# Side-chain requirements for an antibody Fv against ribosomal protein bS16

The site on bacterial small ribosomal subunit protein bS16 poses a mixed chemical problem. Its helices and loops place hydrophobic side chains beside both acidic and basic ones, so a binder must cover nonpolar surface while accommodating charges of either sign.

Target: MAVQIRMKRVGAINRSQWRIVVADVKMPRDGRFIEEIGSYDPLPLDEKFKINKDRLEYWLGQGARLSPSVKSLIKRAAKKTKKLTGAKS

Starting Fv: VH: QVQLVQSGAEVKKPGASVKVSCKGSGYTFDEYGMHWVRQAPGQRLEWIGEIMPLINPPKYNQKFKGRVTLTVDISASTAYMELSSLRSEDTAVYYCARNDSEKMSLIWGQGTLVTVSS VL: DVVMTQSPLSLPVTPGEPASISCRSSQSLLHKYVGNKLNWYLQKPGQSPQLLIYGGSNRASGVPDRFSGSGSGTDFTLKISRVEAEDVGVYYCMQSFELPHTFGQGTKVEIK

The predicted pose of the binder on its target:
């Protein structure tokens, strides 16, 4: 089957939170999934994004693809880290 | 269409290093991992390592650990494999190959012949 | 490392006749969620490998239906129902179940 790493919406009405999950591409966004590997909370000022790097690498190595939203989160997290470490460059 | 175009053939002396490039086109480069594979004359294919543009560090076959460095330049849509401390048995065709997650398969570059001779 | 063993290593065939290639792995390649992590490639003379079969039995796009893959777990077979001249080359099985990815020795198919 084709698998994707994507966000699954959770949380209350008007308070969206997300789980980062590995799922069959054919499954609905908020449906059944294979494995949860992270979370995302957009509400805090500095965004709370957590992902298990070992599981991310495992599933990408198995041929899973990143959804655009998860790709965006990873890119923003990498840029944020670069800003903190590169502030004196 | 998806294409992987590699740099040209190289001739090197033992002890030198070689850096092979692999330019991807027809897809969003940073969404897919890149594998490197080699084939010595008359030998089976041999996996070297894998780099995922957004995820560090690369993964290496233990056989090559310490001599191989995989890098990417996302802005140029190009992956690189550098192999150091070359030996005559490193003479091979080196391939880059992209994961095709929809088919769980590799899409291959045309190969780069590296010849190591004294 | 997962050891991949192909047989035969050399397969001379007459055009129009069937051919069969076996691939055996030292451990199961059946992933609980994604299925068999076994691919078949053809490397024609002077070319890079091209994907024929993925997941043990699924034909890649543009591959003629005379090619078929079967098997599961540790034993896999590639069949060509009627060999054509363009089918000559070296056939490889590859496991992608775990790192390092490993290949069979190759089966050289040639017209006799």
């Amino acid at each position: 089957m084709a698998v994707q790493i994507r966000m699954k919406r959770v949380g209350a009405i008007n308070r969206s939170q997300w789980r980062i999950v590995v799922a069959d591409v054919k499954m609905p966004r908020d449906g059944r999934f294979i494995e949860e590997i992270g979370s995302y909370d957009p509400l805090p000022l500095d965004e709370k994004f957590k992902i298990n790097k070992d599981r991310l690498e495992y599933w990408l190595g198995q041929g899973a693809r990143l959804s655009p939203s998860v790709k965006s989160l990873i890119k923003r997290a990498a840029k944020k880290t670069k800003k903190l470490t590169g502030a004196k460059s | 269409q998806v294409q992987l175009v590699q740099s040209g053939a190289e001739v090197k002396k033992p002890g030198a290093s070689v850096k092979v490039s692999c330019k991807g086109s027809g897809y969003t480069f940073d969404e897919y991992g890149m594998h490197w594979v080699r084939q010595a004359p008359g030998q089976r294919l041999e996996w070297i390592g894998e780099i995922m543009p957004l995820i560090n560090p690369p993964k290496y076959n233990q056989k090559f650990k310490g001599r191989v460095t995989l890098t990417v330049d996302i802005s140029a849509s190009t992956a690189y494999m550098e192999l150091s401390s070359l030996r005559s048995e490193d003479t091979a065709v080196y391939y880059c190959a992209r994961n095709d997650s929809e088919k769980m398969s590799l899409i291959w570059g045309q190969g780069t012949l590296v010849t190591v001779s004294s | 490392d997962v050891v991949m063993t192909q047989s035969p290593l050399s397969l001379p065939v007459t055009p129009g006749e069937p051919a069969s290639i076996s691939c055996r792995s030292s451990q199961s390649l059946l992933h609980k969620y994604v299925g068999n992590k076994l691919n078949w490639y053809l490397q024609k003379p002077g070319q890079s490998p091209q994907l024929l079969i993925y997941g043990g039995s699924n034909r890649a796009s543009g591959v003629p239906d005379r090619f078929s893959g079967s098997g599961s777990g540790t034993d896999f077979t590639l069949k060509i129902s009627r060999v054509e001249a363009e089918d000559v080359g070296v056939y490889y099985c590859m496991q992608s179940f775990e790192l390092p990815h490993t290949f069979g020795q190759g089966t050289k198919v040639e017209i006799k």

All structures and outcomes described here are computational predictions, and none has been measured. Binder residues are marked HC (heavy chain) or LC (light chain), and unmarked numbered residues belong to the target. Numbering is sequential along each chain and follows no antibody scheme. Each variant is compared with its parent, the best design so far.

## 1. LC p.Glu98Gln

LC Glu98, in CDR-L3, has no lasting contact with the target. Removing its charge leaves predicted binding essentially unchanged, and the parent stays. Glutamine finds no partner either, which probably explains the indifference.

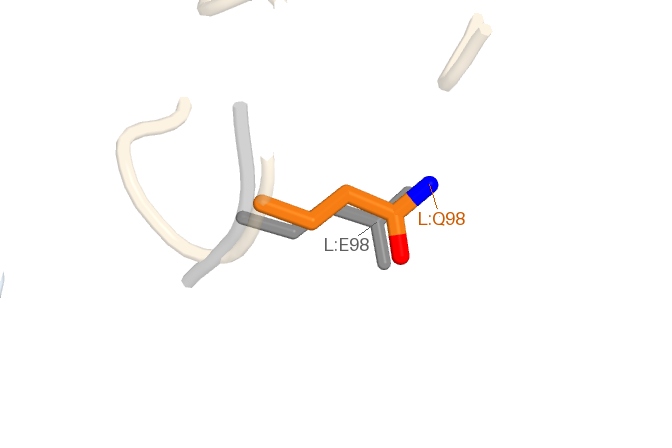
LC p.Glu98Gln, with the old side chain gray and the new one orange; target residues, otherwise blue, are too distant to appear. Throughout, dashed lines are the polar contacts of just the one model drawn; the text counts only contacts that most of the models share.

## 2. LC p.Phe97Tyr

LC Phe97, also in CDR-L3, only grazes Gln62. With a hydroxyl added, the modelled interaction is about as strong, so the mutation is dropped. Tyrosine remains just as peripheral, and contacts gained and lost elsewhere may offset each other.

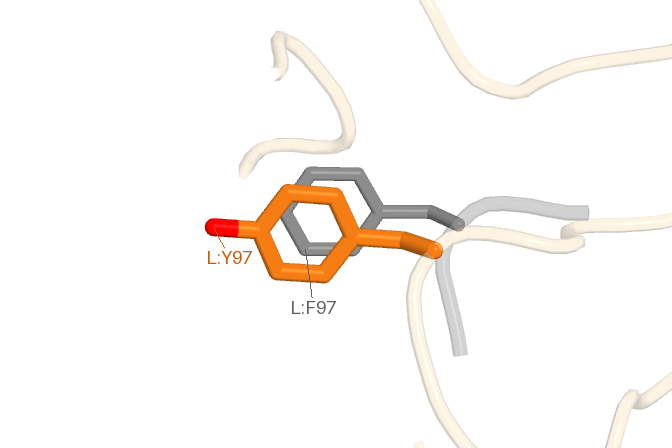
LC p.Phe97Tyr, with no target residue near enough to draw.

## 3. HC p.Pro57Thr

HC Pro57, in CDR-H2, makes marginal contact with Glu57. Threonine is predicted to strengthen binding, and this variant becomes the parent. The new residue rests against Glu57 and hydrogen-bonds to it and to Lys53. A compact polar side chain likely suits these charged neighbours better than proline's nonpolar ring.

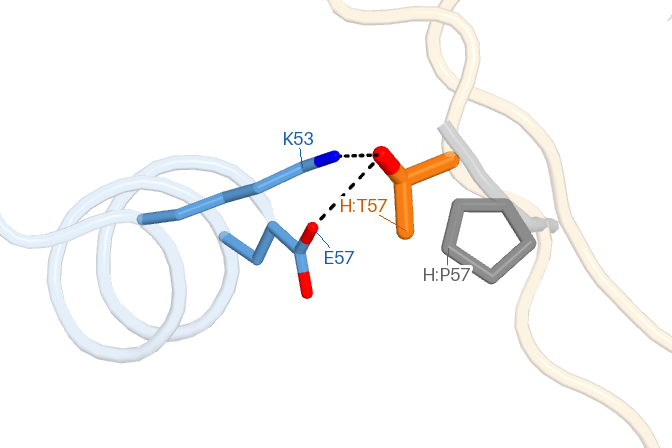
HC p.Pro57Thr beside target Lys53 and Glu57.

## 4. HC p.Ile55Gln

In CDR-H2, HC Ile55 lies against Glu57. Glutamine is expected neither to help nor to hurt, and isoleucine is retained. The glutamine contacts Leu56 instead, while HC Asn99 gains a hydrogen bond to the Leu60 backbone and HC Thr57 loses its bond to Lys53. The exchange appears roughly even.

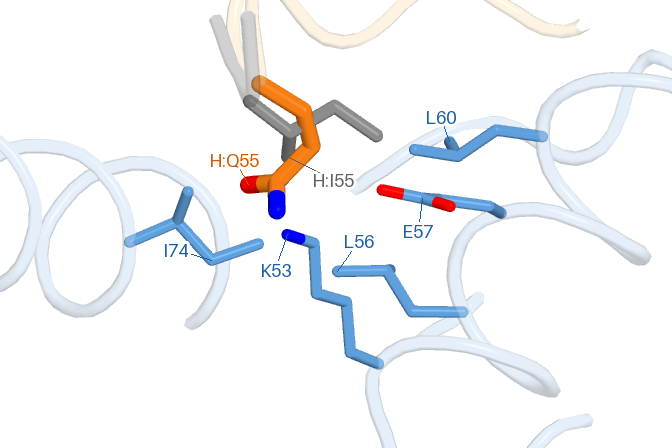
HC p.Ile55Gln among target Lys53, Leu56, Glu57, Leu60 and Ile74.

## 5. HC p.Leu54Tyr

HC Leu54, in CDR-H2, sits against the helical residues Lys71, Ile74 and Lys75. The tyrosine variant is predicted to bind more weakly and is set aside. Its ring keeps those contacts and also reaches Leu66, so lost packing is not the explanation. One possibility is that the hydroxyl gives up water without finding a partner on this largely aliphatic surface.

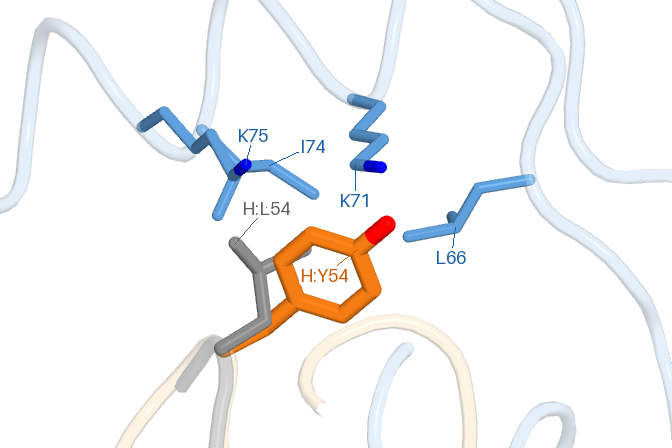
HC p.Leu54Tyr with target Leu66, Lys71, Ile74 and Lys75.

## 6. HC p.Thr57Trp

HC Thr57 hydrogen-bonds to Lys53 and Glu57 in the parent. The modelled interaction gets weaker with tryptophan, so threonine stays. The indole touches both residues but hydrogen-bonds to neither, suggesting that bulk is a poor substitute for a small polar group here.

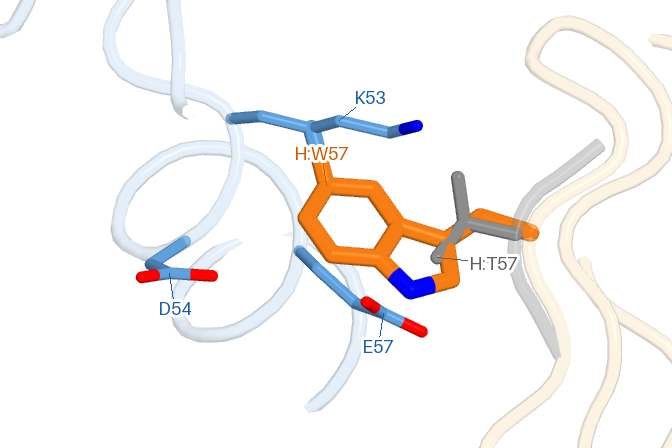
HC p.Thr57Trp near target Lys53, Asp54 and Glu57.

## 7. HC p.Asn56Val

HC Asn56 lies within CDR-H2 without consistently touching the target. Valine is expected to hurt binding and is not kept. It has no stable contact either, but the binder shifts, and hydrogen bonds from HC Thr57 to Lys53 and LC His31 to Tyr58 disappear as others form. Asparagine may support a loop conformation that branched valine disfavours.

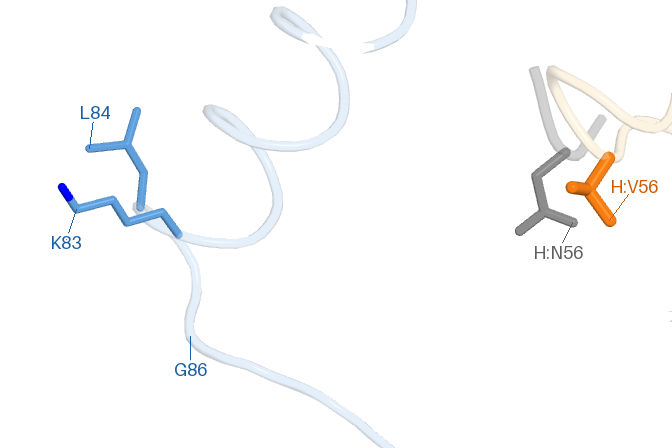
HC p.Asn56Val with target Lys83, Leu84 and Gly86.

## 8. HC p.Glu102Lys

HC Glu102, in CDR-H3, just brushes Ala2 and Gly63. Reversing its charge makes no clear difference to predicted binding, and the parent stands. Lysine has no persistent partner, so charge at this position seems to matter little.

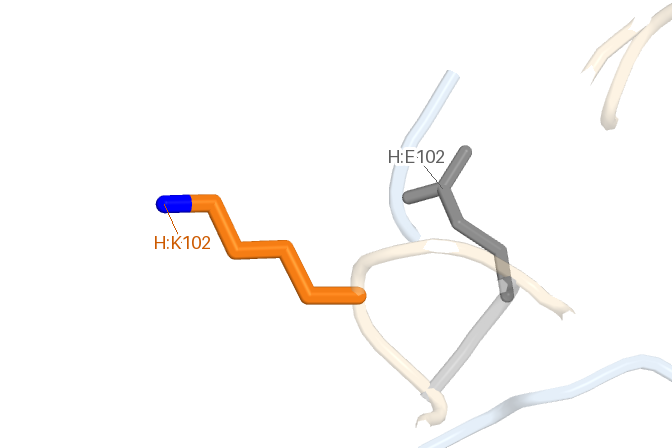
HC p.Glu102Lys, with the parent overlaid on the new pose and no target residue close enough to show.

## 9. LC p.Lys37Arg

LC Lys37, in CDR-L1, donates a hydrogen bond to the Gln62 backbone. The arginine variant is predicted to bind more tightly and becomes the parent.

Arginine also hydrogen-bonds to Gln62, and the heavy chain gains contacts nearby: HC His35 bonds to the Gly61 backbone, HC Met52 meets Gly61, and HC Asn99 meets Gly63. The longer side chain may favour a closer fit around this end of the helix. That apparently outweighs losses that include the hydrogen bonds from HC Thr57 to Glu57 and LC His31 to Tyr58.

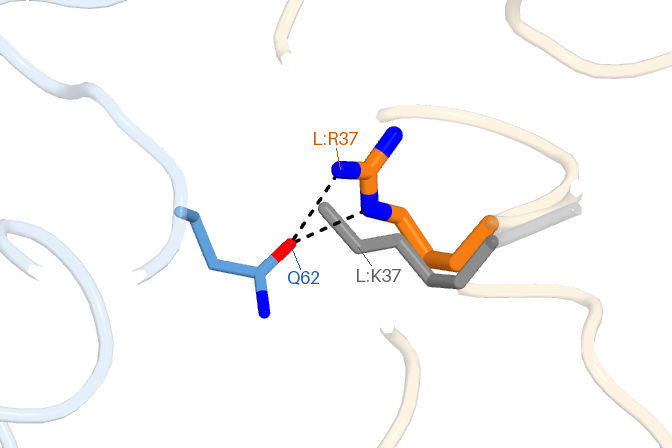
LC p.Lys37Arg beside target Gln62, with the parent overlaid on the new pose.

## 10. HC p.Met104Lys

HC Met104, in CDR-H3, nestles against Trp59 and Gln62. Lysine is predicted to weaken binding, and methionine remains. The lysine holds no lasting contact, the binder moves, and HC His35 and HC Met52 let go of Gly61. Although similar in length, a charged side chain probably cannot reproduce methionine's nonpolar packing.

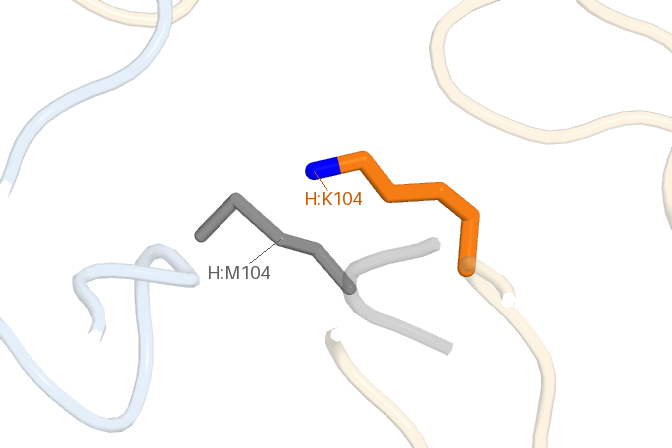
HC p.Met104Lys, with the parent overlaid on the new pose and no target residue within drawing range.

## 11. HC p.Thr57Tyr

In the current parent, HC Thr57 simply leans on Lys53. Tyrosine is expected to hurt binding and is discarded. It contacts Lys53, Asp54 and Glu57 and hydrogen-bonds to Asp54. However, the heavy-chain contacts with Gly61 are lost, and HC Glu50 comes near the like-charged Glu57. The large ring seems to gain local contact at the expense of the wider fit.

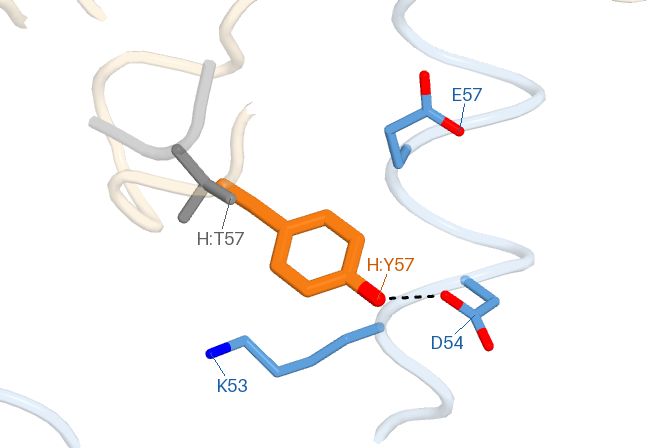
HC p.Thr57Tyr with target Lys53, Asp54 and Glu57.

## 12. HC p.Lys59Glu

HC Lys59, in CDR-H2, lies alongside Glu57 and forms a salt bridge with it. With glutamate the modelled interaction gets weaker, so lysine is kept. Negative charges now face each other and no other contact changes, making the switch from attraction to repulsion the likely cause.

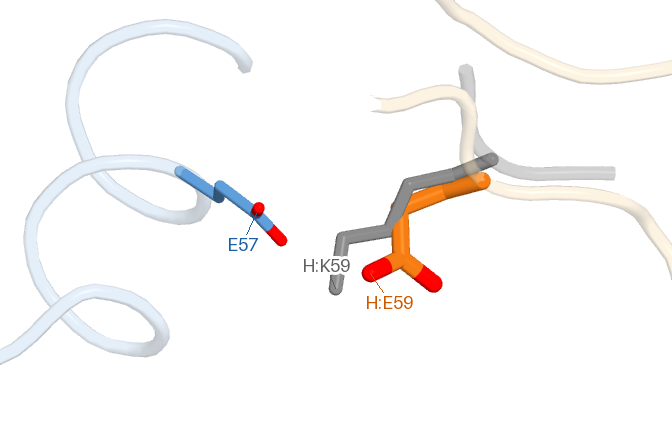
HC p.Lys59Glu next to target Glu57.

## 13. HC p.Asp30Glu

HC Asp30, in CDR-H1, forms a salt bridge with Lys71. Predicted binding is about the same with the longer acid, which is not carried forward. Glutamate lies against Lys71 and pairs with both Lys71 and Lys75. The added attraction may be offset by the cost of ordering flexible side chains.

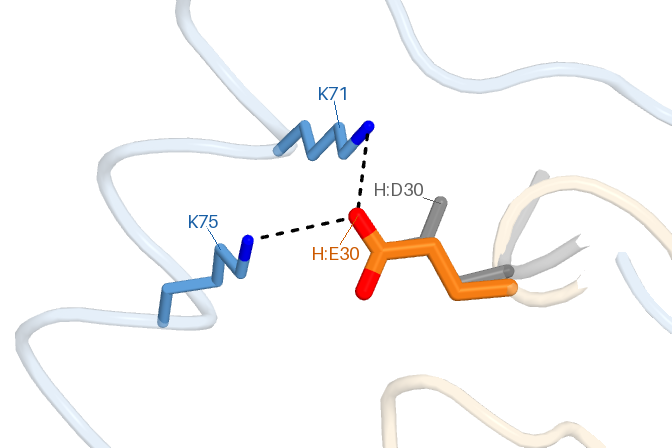
HC p.Asp30Glu with target Lys71 and Lys75.

## 14. HC p.Leu54Phe

HC Leu54 still contacts Lys71, Ile74 and Lys75. Phenylalanine is predicted to strengthen binding, and this variant takes over as parent. The ring keeps those neighbours and extends to Leu66, as tyrosine does in variant 5. Their opposite outcomes suggest that the patch accepts a larger hydrophobe but penalises a hydroxyl, although the two parents also differ at LC position 37.

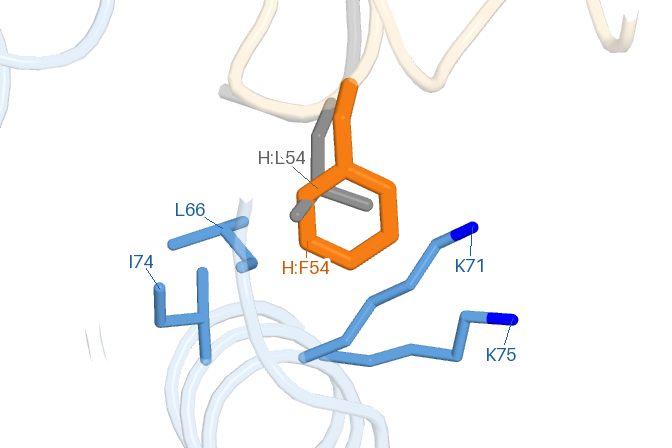
HC p.Leu54Phe among target Leu66, Lys71, Ile74 and Lys75.

## 15. HC p.Ile55Arg

HC Ile55 now rests on Leu56 and Leu60. The arginine variant is predicted to bind far more weakly, and the parent is retained. Arginine keeps Leu56, leaves Leu60 and forms a salt bridge with Glu57, while HC Lys59 loses its own bridge to that residue. Because neutral glutamine is tolerated in an earlier parent, the likely problem is a long, charged side chain that sits by the leucines and competes for Glu57.

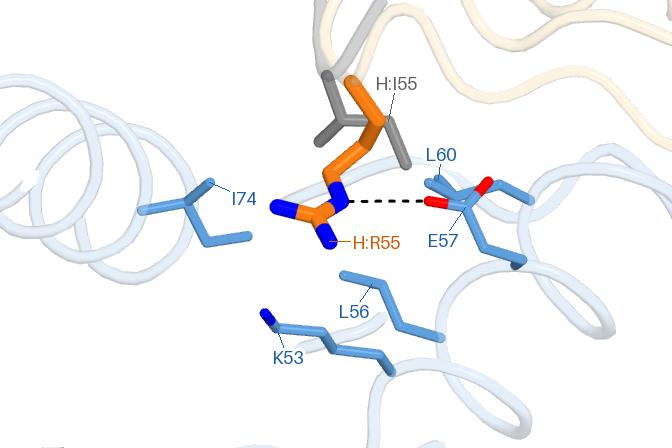
HC p.Ile55Arg with target Lys53, Leu56, Glu57, Leu60 and Ile74.

## 16. HC p.Met104Ser

HC Met104 presses against Gln62 in this parent. With serine the modelled interaction gets much weaker, so methionine stays. Serine scarcely reaches Gln62 and Gly63, and HC His35 and HC Met52 again lose Gly61. Together with the lysine variant, this suggests that the position needs both length and nonpolar character.

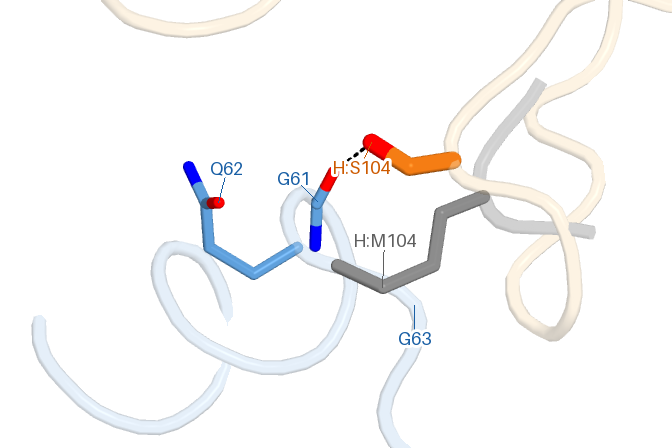
HC p.Met104Ser near target Gly61, Gln62 and Gly63, with the parent overlaid on the new pose.

## The final design and what the target favours

The best design is variant 14, which carries HC p.Leu54Phe/p.Pro57Thr and LC p.Lys37Arg. It is predicted to bind far more tightly than the starting Fv, and its interface is modelled with confidence.

Final Fv: VH: QVQLVQSGAEVKKPGASVKVSCKGSGYTFDEYGMHWVRQAPGQRLEWIGEIMPFINTPKYNQKFKGRVTLTVDISASTAYMELSSLRSEDTAVYYCARNDSEKMSLIWGQGTLVTVSS VL: DVVMTQSPLSLPVTPGEPASISCRSSQSLLHKYVGNRLNWYLQKPGQSPQLLIYGGSNRASGVPDRFSGSGSGTDFTLKISRVEAEDVGVYYCMQSFELPHTFGQGTKVEIK

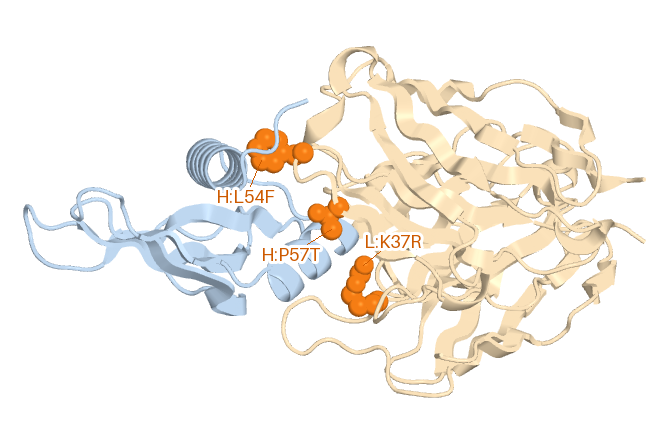
The final complex, with the target pale blue, the binder pale orange and the side chains that differ from the start as orange spheres.

The predictions favour a CDR-H2 that matches each part of the helical surface. HC Phe54 supplies a nonpolar ring for Leu66, Ile74 and the neighbouring lysines, and HC Ile55 covers Leu56 and Leu60 without adding charge. Compact HC Thr57 and positive HC Lys59 meet Glu57. The threonine's hydrogen bonds do not persist in the final model, so its modest size may matter more than its hydroxyl.

Around Gly61 and Gln62, the models prefer long, nonpolar HC Met104 and the hydrogen-bond donor LC Arg37, accompanied by bonds from HC His35 and HC Asn99 to the target backbone. Either acid at HC position 30 can pair with Lys71, and the mutations tried at HC 102, LC 97 and LC 98 matter little.

The predictions disfavour tyrosine at HC 54, arginine at HC 55, valine at HC 56, large aromatics at HC 57, an acid at HC 59, and a short or charged residue at HC 104. An added contact is most likely to help when it suits the local chemistry and preserves the fit around it.